Interviewer: The target is a bacterial peptidase S24/S26A/S26B/S26C domain-containing protein.

Target sequence: MGATSERSYAFRMDFLLRKGNPNAMVLMRVAGDSMQPEIMDNDVVLIDQSKKDIIPGKIFAVGFEEAIYLKRIDMIPGKVILKSVNEERYPPISLDAQGDMAEQFRVIGKVIWSGREYR

Starting minibinder: MKKKIKWKARAKRKVSPDIEIAIDMALAMLDMSDDPEIKTFEARDDDGNVAFFTVSGRKLVMREPDGELVMELERLEQ

Folding the sequences together gives this model.
Amino acid sequence: MGATSERSYAFRMDFLLRKGNPNAMVLMRVAGDSMQPEIMDNDVVLIDQSKKDIIPGKIFAVGFEEAIYLKRIDMIPGKVILKSVNEERYPPISLDAQGDMAEQFRVIGKVIWSGREYR
Amino acid sequence: MKKKIKWKARAKRKVSPDIEIAIDMALAMLDMSDDPEIKTFEARDDDGNVAFFTVSGRKLVMREPDGELVMELERLEQ
């Protein structure tokens, strides 16, 4: 008797995004070097859109200035600090926390996996 | 909606829900890839855990960094 189990996997990500499911996970191909060396250009990130609570040291996808970025987020009194891993080229961005922060940036979701392709 | 690609999976040990998510990610990455020369995916989670996925023809094999086989997947026709 074999001890194998069988199951089928389906590619499900694109449908969930269009339905607006807050627990939906989304894949995004990385363009640019702001998070290198931790996340490189052409890497893929899996973003859990159900996880929007800021956790220091973790990477989030954020909407800022009508674009989507990957950032670490620090919270200090009166300020929100958006940080890249590649700080030499991408200095931290300081935002005023005293107003409506949703007008300044939006947390899209937490990066829970990253993937890198090799030949 | 894109046509669903089905895979047959054979787990070598119990797989946690977080690993199932990594497998789904790897399958989606394969579907996204335009480069037939891709042979390996390296996946990292937000705690620094790493898994390796190797592609050979219609098979995808998941291993831990120490080389331990975790799961084999084979693409089904249709």

Designer: All the structures and binding outcomes here are computed predictions, and none is a measurement.

Interviewer: Would the Asp35Tyr mutant outcompete the starting binder, our parent, for the target?

Designer: No, it is predicted to lose by a wide margin. Asp35 sits in a binder loop and forms a salt bridge with the target's Arg119. Tyrosine removes the negative charge and adds a bulky ring, and the binder no longer finds a reliable placement. Either change could be responsible.

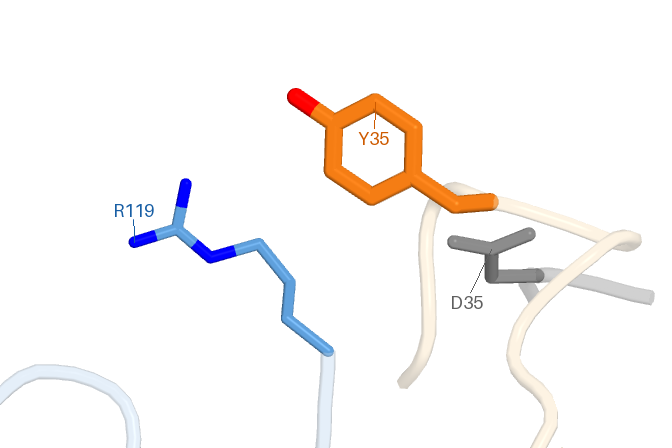
Asp35Tyr beside target Arg119, with the old side chain gray, the new one orange and target residues blue. Only one of the repeated predictions is pictured each time, with dashes for its possible hydrogen bonds; a bond that most other predictions lack is treated as absent in the text.

Interviewer: Say what Asp24Val does to the interaction with the target.

Designer: Nothing notable; the modelled interaction holds, and the parent stays. Asp24, on the binder's helix, lies against the target's Arg12 and pairs with its charge. Valine makes no lasting contact, so that salt bridge seems dispensable.

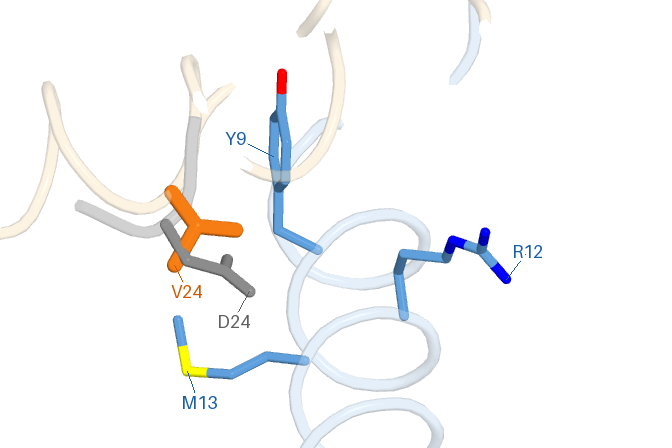
Asp24Val with target Tyr9, Arg12 and Met13.

Interviewer: So if I introduce Phe41Tyr, does binding go down?

Designer: Yes, predicted binding drops sharply. Phe41, in the binder's second strand, rests against the target's Glu117. Tyrosine adds only a hydroxyl, yet no dependable complex emerges. The site may lack room for that group, or a hydrogen-bonding partner for it.

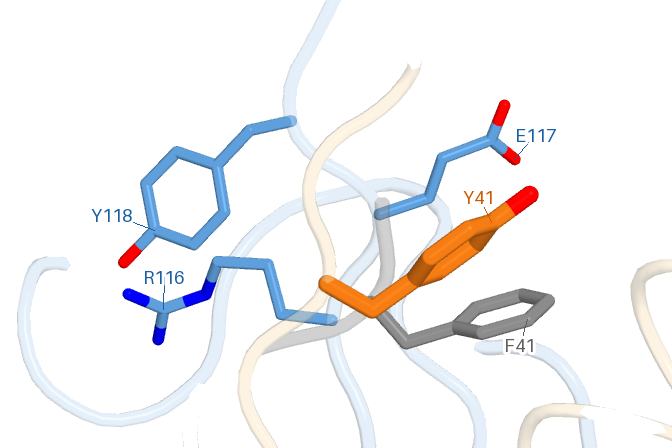
Phe41Tyr with target Arg116, Glu117 and Tyr118.

Interviewer: Does Met1Gln strengthen binding to the target?

Designer: No, predicted binding gets much weaker. Met1, at the binder's tip, has no persistent contact with the target, yet the mutant's placement becomes uncertain. The contacts don't explain this.

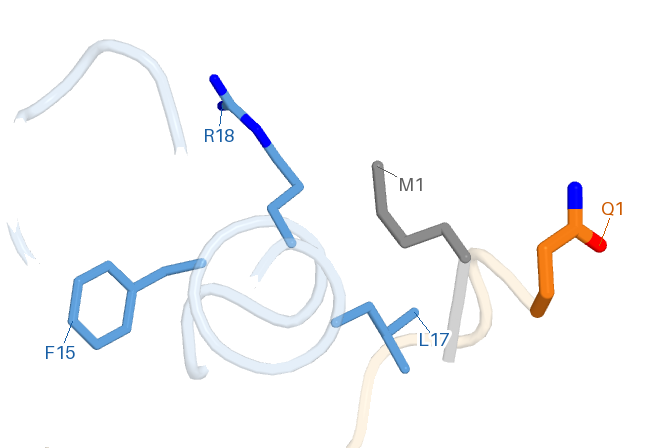
Met1Gln with target Phe15, Leu17 and Arg18.

Interviewer: Would Lys8Asn outcompete the parent?

Designer: No, plausibly it would lose. Neither side chain holds on to the target from this spot in the binder's first strand. The binder shifts, bringing its Ile21 against target Phe15, its Asp24 against target Phe11, and its Asp46 into a salt bridge with target Lys19. Those gains leave the loss unexplained, but they show that new contacts need not mean a better design.

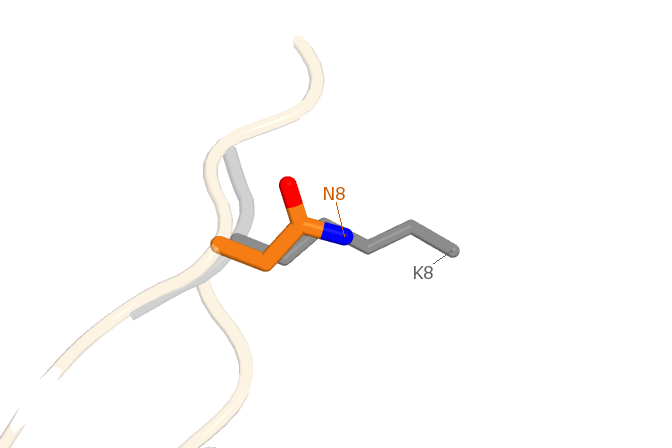
Lys8Asn, with the old binder laid onto the new pose and no target residue near enough to draw.

Interviewer: What does Ala43Tyr do to the interaction?

Designer: It loosens the modelled interaction. Like alanine, tyrosine touches the target's Trp113 from the second strand, but the binder moves. Its Ala22 leaves target Trp113, its Met25 leaves target Ser114, and its Asp47 loses a salt bridge with target Lys58. I infer that the long, rigid side chain fits poorly and displaces its neighbors.

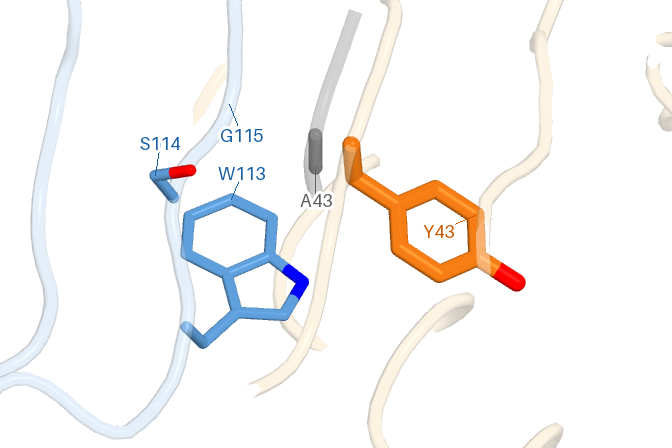
Ala43Tyr with target Trp113, Ser114 and Gly115.

Interviewer: If I introduce Arg44Thr, does binding go down?

Designer: No, it is expected to hold steady, so the parent stays. This second-strand position hydrogen-bonds to the target's Ser114, backbone to backbone. Threonine, which is generally comfortable in strands, keeps that bond, and arginine's charge appears unnecessary.

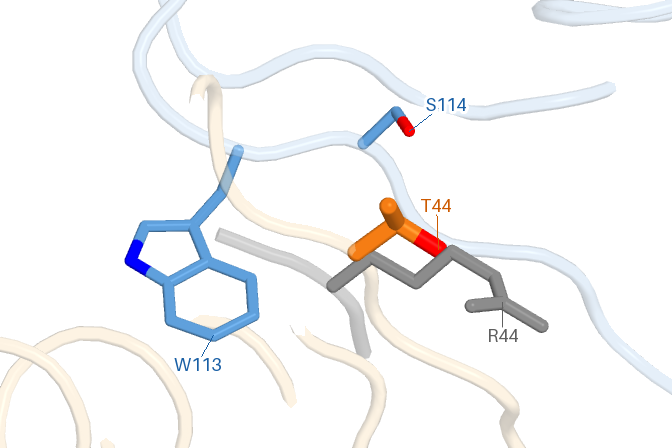
Arg44Thr with target Trp113 and Ser114.

Interviewer: Does Phe41Gln strengthen binding?

Designer: No, computed binding is far weaker. Glutamine puts a flexible, polar side chain where the ring meets the target's Glu117, and the binder has no convincing placement. Since tyrosine also fares badly, the position seems to favor a wholly nonpolar ring, perhaps partly to support the binder's own fold.

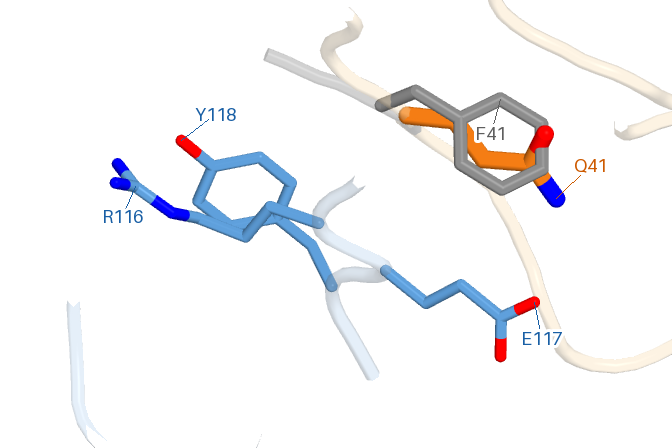
Phe41Gln with target Arg116, Glu117 and Tyr118.

Interviewer: Would Ala28Val outcompete the parent?

Designer: No, the prediction has it losing. Ala28, on the helix, just grazes the target's Leu27. Valine reaches target Phe11, but binder Ala22, Met25 and Glu37 lose their contacts with target Trp113, Ser114 and Arg119, respectively. Valine branches right beside the backbone, which is awkward in a helix and may disturb how this one sits.

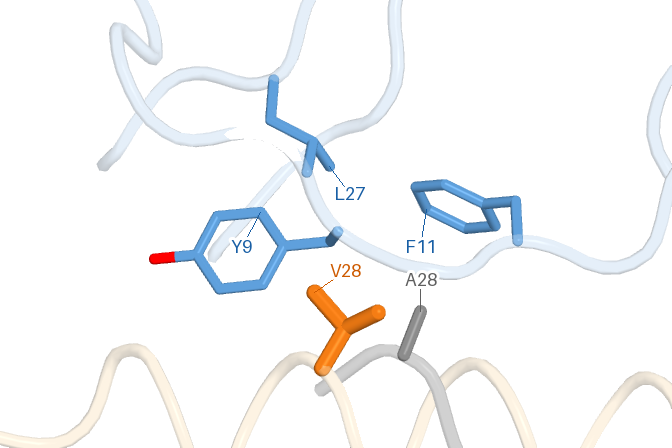
Ala28Val with target Tyr9, Phe11 and Leu27.

Interviewer: Say what Lys2Glu does to the interaction.

Designer: Nothing notable in the prediction, so the parent is unchanged. The binder shifts, but neither residue keeps a contact with the target. Reversing the charge at this loose end seems to matter little.

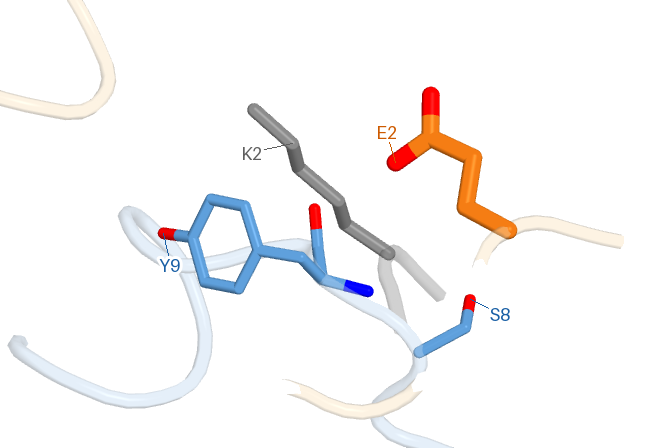
Lys2Glu with target Ser8 and Tyr9, the old binder laid onto the new pose.

Interviewer: So if I introduce Asp24Gly, does binding go down?

Designer: No, modelled binding stays level, and we keep the parent. The salt bridge with the target's Arg12 disappears, the binder moves, and glycine only brushes target Phe11, Met13 and Leu16. As with valine, the binder seems to manage without this charge pair.

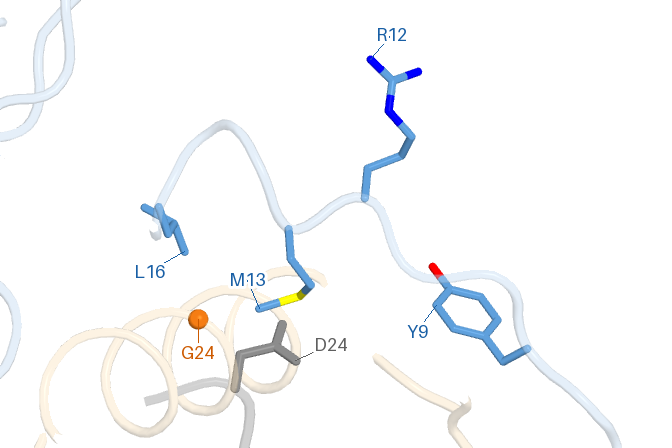
Asp24Gly with target Tyr9, Arg12, Met13 and Leu16.

Interviewer: Does Arg44Met strengthen binding?

Designer: No, predicted binding gets weaker. The backbone hydrogen bond to the target's Ser114 survives, as it does with threonine, so the contacts don't account for the difference. Perhaps this position prefers a polar side chain, which arginine and threonine both provide.

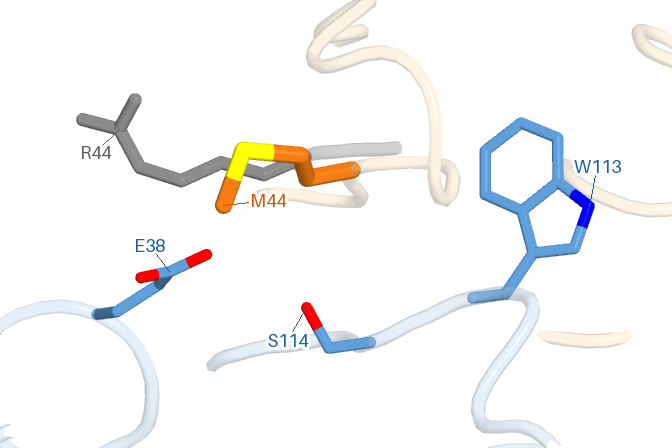
Arg44Met with target Glu38, Trp113 and Ser114.

Interviewer: Would Asp35Glu outcompete the parent?

Designer: No, plausibly it would lose. Glutamate keeps the charge but is one carbon longer, and the salt bridge with the target's Arg119 is lost. The binder shifts: its Glu37 leaves target Arg119, its Ile38 leaves target Glu117, and its Lys39 gives up a backbone hydrogen bond to target Tyr118, while gaining a salt bridge with target Glu117. Binder Lys4 also ends up near the like charge of target Arg12. Taken with the tyrosine mutant, this suggests the loop needs aspartate's short reach, since charge alone is not enough.

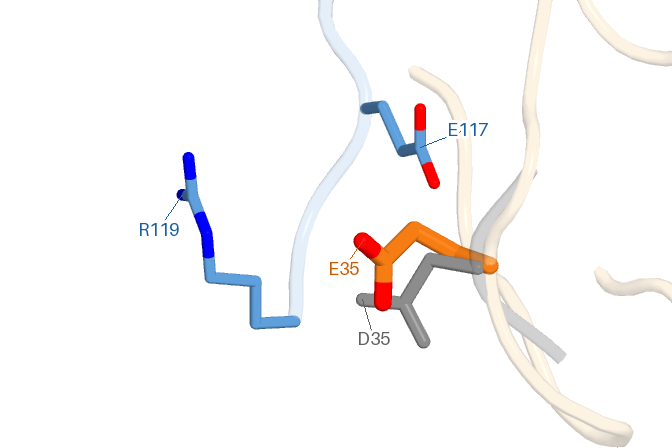
Asp35Glu with target Glu117 and Arg119.

Interviewer: What does Met25Phe do to the interaction?

Designer: It tightens the predicted interaction, and this mutant becomes the parent. From the helix, Met25 nestles against the target's Leu27, Val44, Leu46, Trp113 and Ser114. Phenylalanine keeps all of these and adds target Gly115. The patch is largely hydrophobic, and a broad, rigid ring probably fills it better than a flexible chain does.

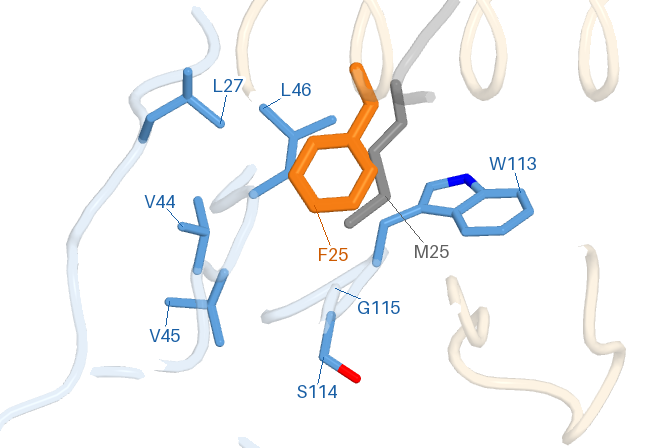
Met25Phe with target Leu27, Val44, Val45, Leu46, Trp113, Ser114 and Gly115.

Interviewer: If I add Asp45Ser to that parent, does binding go down?

Designer: No, predicted binding goes up, and Met25Phe/Asp45Ser is the new parent. Both aspartate and serine lie against the target's Trp113 from the second strand, and binder Phe25 now also reaches target Val45. A small neutral side chain is probably easier to bury beside tryptophan than a charged one, and may let the helix settle closer.

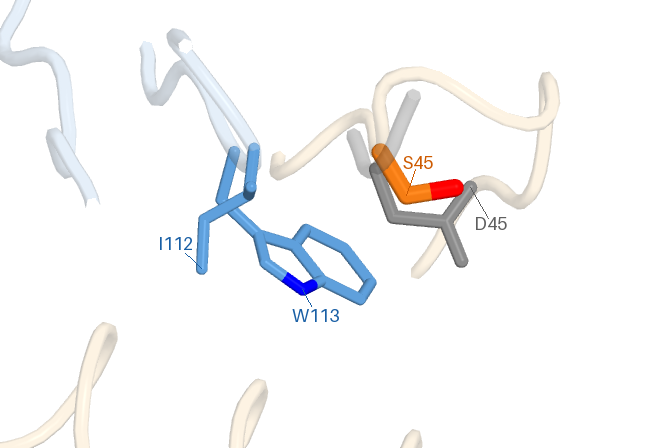
Asp45Ser with target Ile112 and Trp113.

Interviewer: Does Ile5Met strengthen binding?

Designer: No, computed binding stays about the same, and the mutation is not kept. Both side chains only skim the target's Phe11 from a loop near the binder's start, so exchanging one hydrophobic shape for another probably changes little.

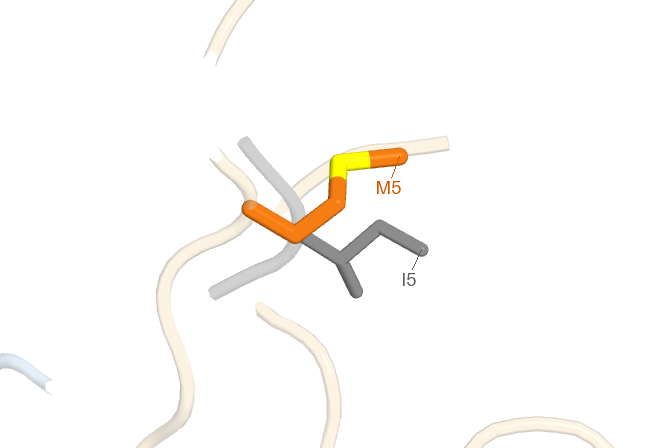
Ile5Met, with no target residue near enough to draw.

Interviewer: Would Ala28Lys outcompete the parent?

Designer: Plausibly not; they look evenly matched, so alanine stays. It lightly touches the target's Phe11 and Leu27, whereas lysine lies against target Leu17 and Leu27. Lysine is flexible and suits a helix, which may be why it is tolerated where valine is not, though the parents differ. Its extra contact brings no predicted gain.

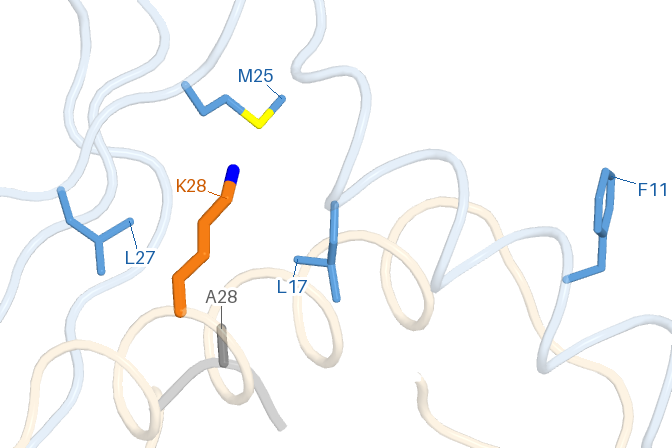
Ala28Lys with target Phe11, Leu17, Met25 and Leu27.

Interviewer: Say what Ala43Leu does to the interaction.

Designer: It tightens the modelled interaction, and the mutation is kept. Leucine preserves alanine's contact with the target's Trp113 and extends to target Gly115. It probably fills spare room with a nonpolar side chain that is shorter and more adaptable than tyrosine, although the tyrosine mutant comes from an earlier parent.

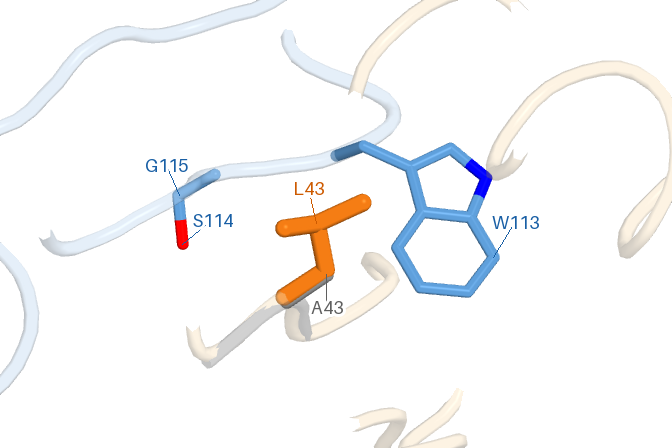
Ala43Leu with target Trp113, Ser114 and Gly115.

Interviewer: Which design comes out best overall?

Designer: Met25Phe/Ala43Leu/Asp45Ser, which is predicted to bind far better than the starting design and has a confidently modelled interface.

Final sequence: MKKKIKWKARAKRKVSPDIEIAIDFALAMLDMSDDPEIKTFELRSDDGNVAFFTVSGRKLVMREPDGELVMELERLEQ

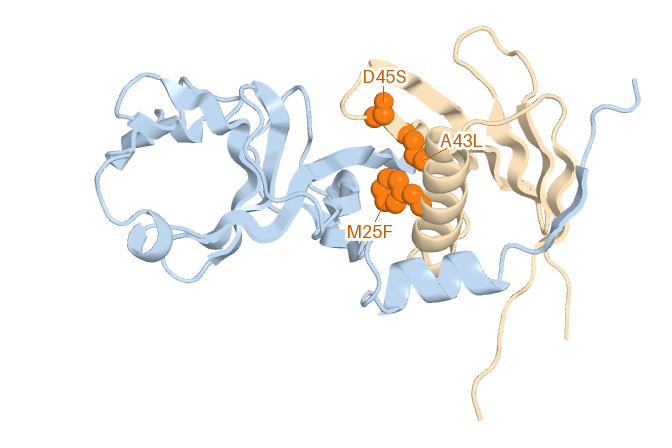
The whole final complex, with the target pale blue, the binder pale orange and the side chains that differ from the start as orange spheres.

Interviewer: What does this target want from a binder?

Designer: The predictions favor a strand paired with the target's backbone, next to a helix that covers its hydrophobic patch. Binder Lys39, Thr40, Glu42, Arg44 and Asp46 make backbone hydrogen bonds along the target from Tyr118 to Ile112. In the final model, the binder's first strand also pairs with target Ser5 and Arg7, while binder Ala9, Ile23, Leu27 and Leu73 gather around target Tyr9.

The gains all border the target's Trp113. There the predictions favor an aromatic ring at binder position 25, a medium aliphatic side chain at 43 and a small neutral one at 45. They also favor keeping binder Phe41 against target Glu117, the short acidic binder Asp35 opposite target Arg119, and arginine or threonine at binder position 44. Binder positions 2, 5 and 24 tolerate the changes tried.

In the binder, they argue against tyrosine or glutamine at 41, tyrosine or glutamate at 35, tyrosine at 43, methionine at 44 and valine at 28. Met1Gln and Lys8Asn also lower predicted binding, so a residue without a steady target contact is not automatically free to change.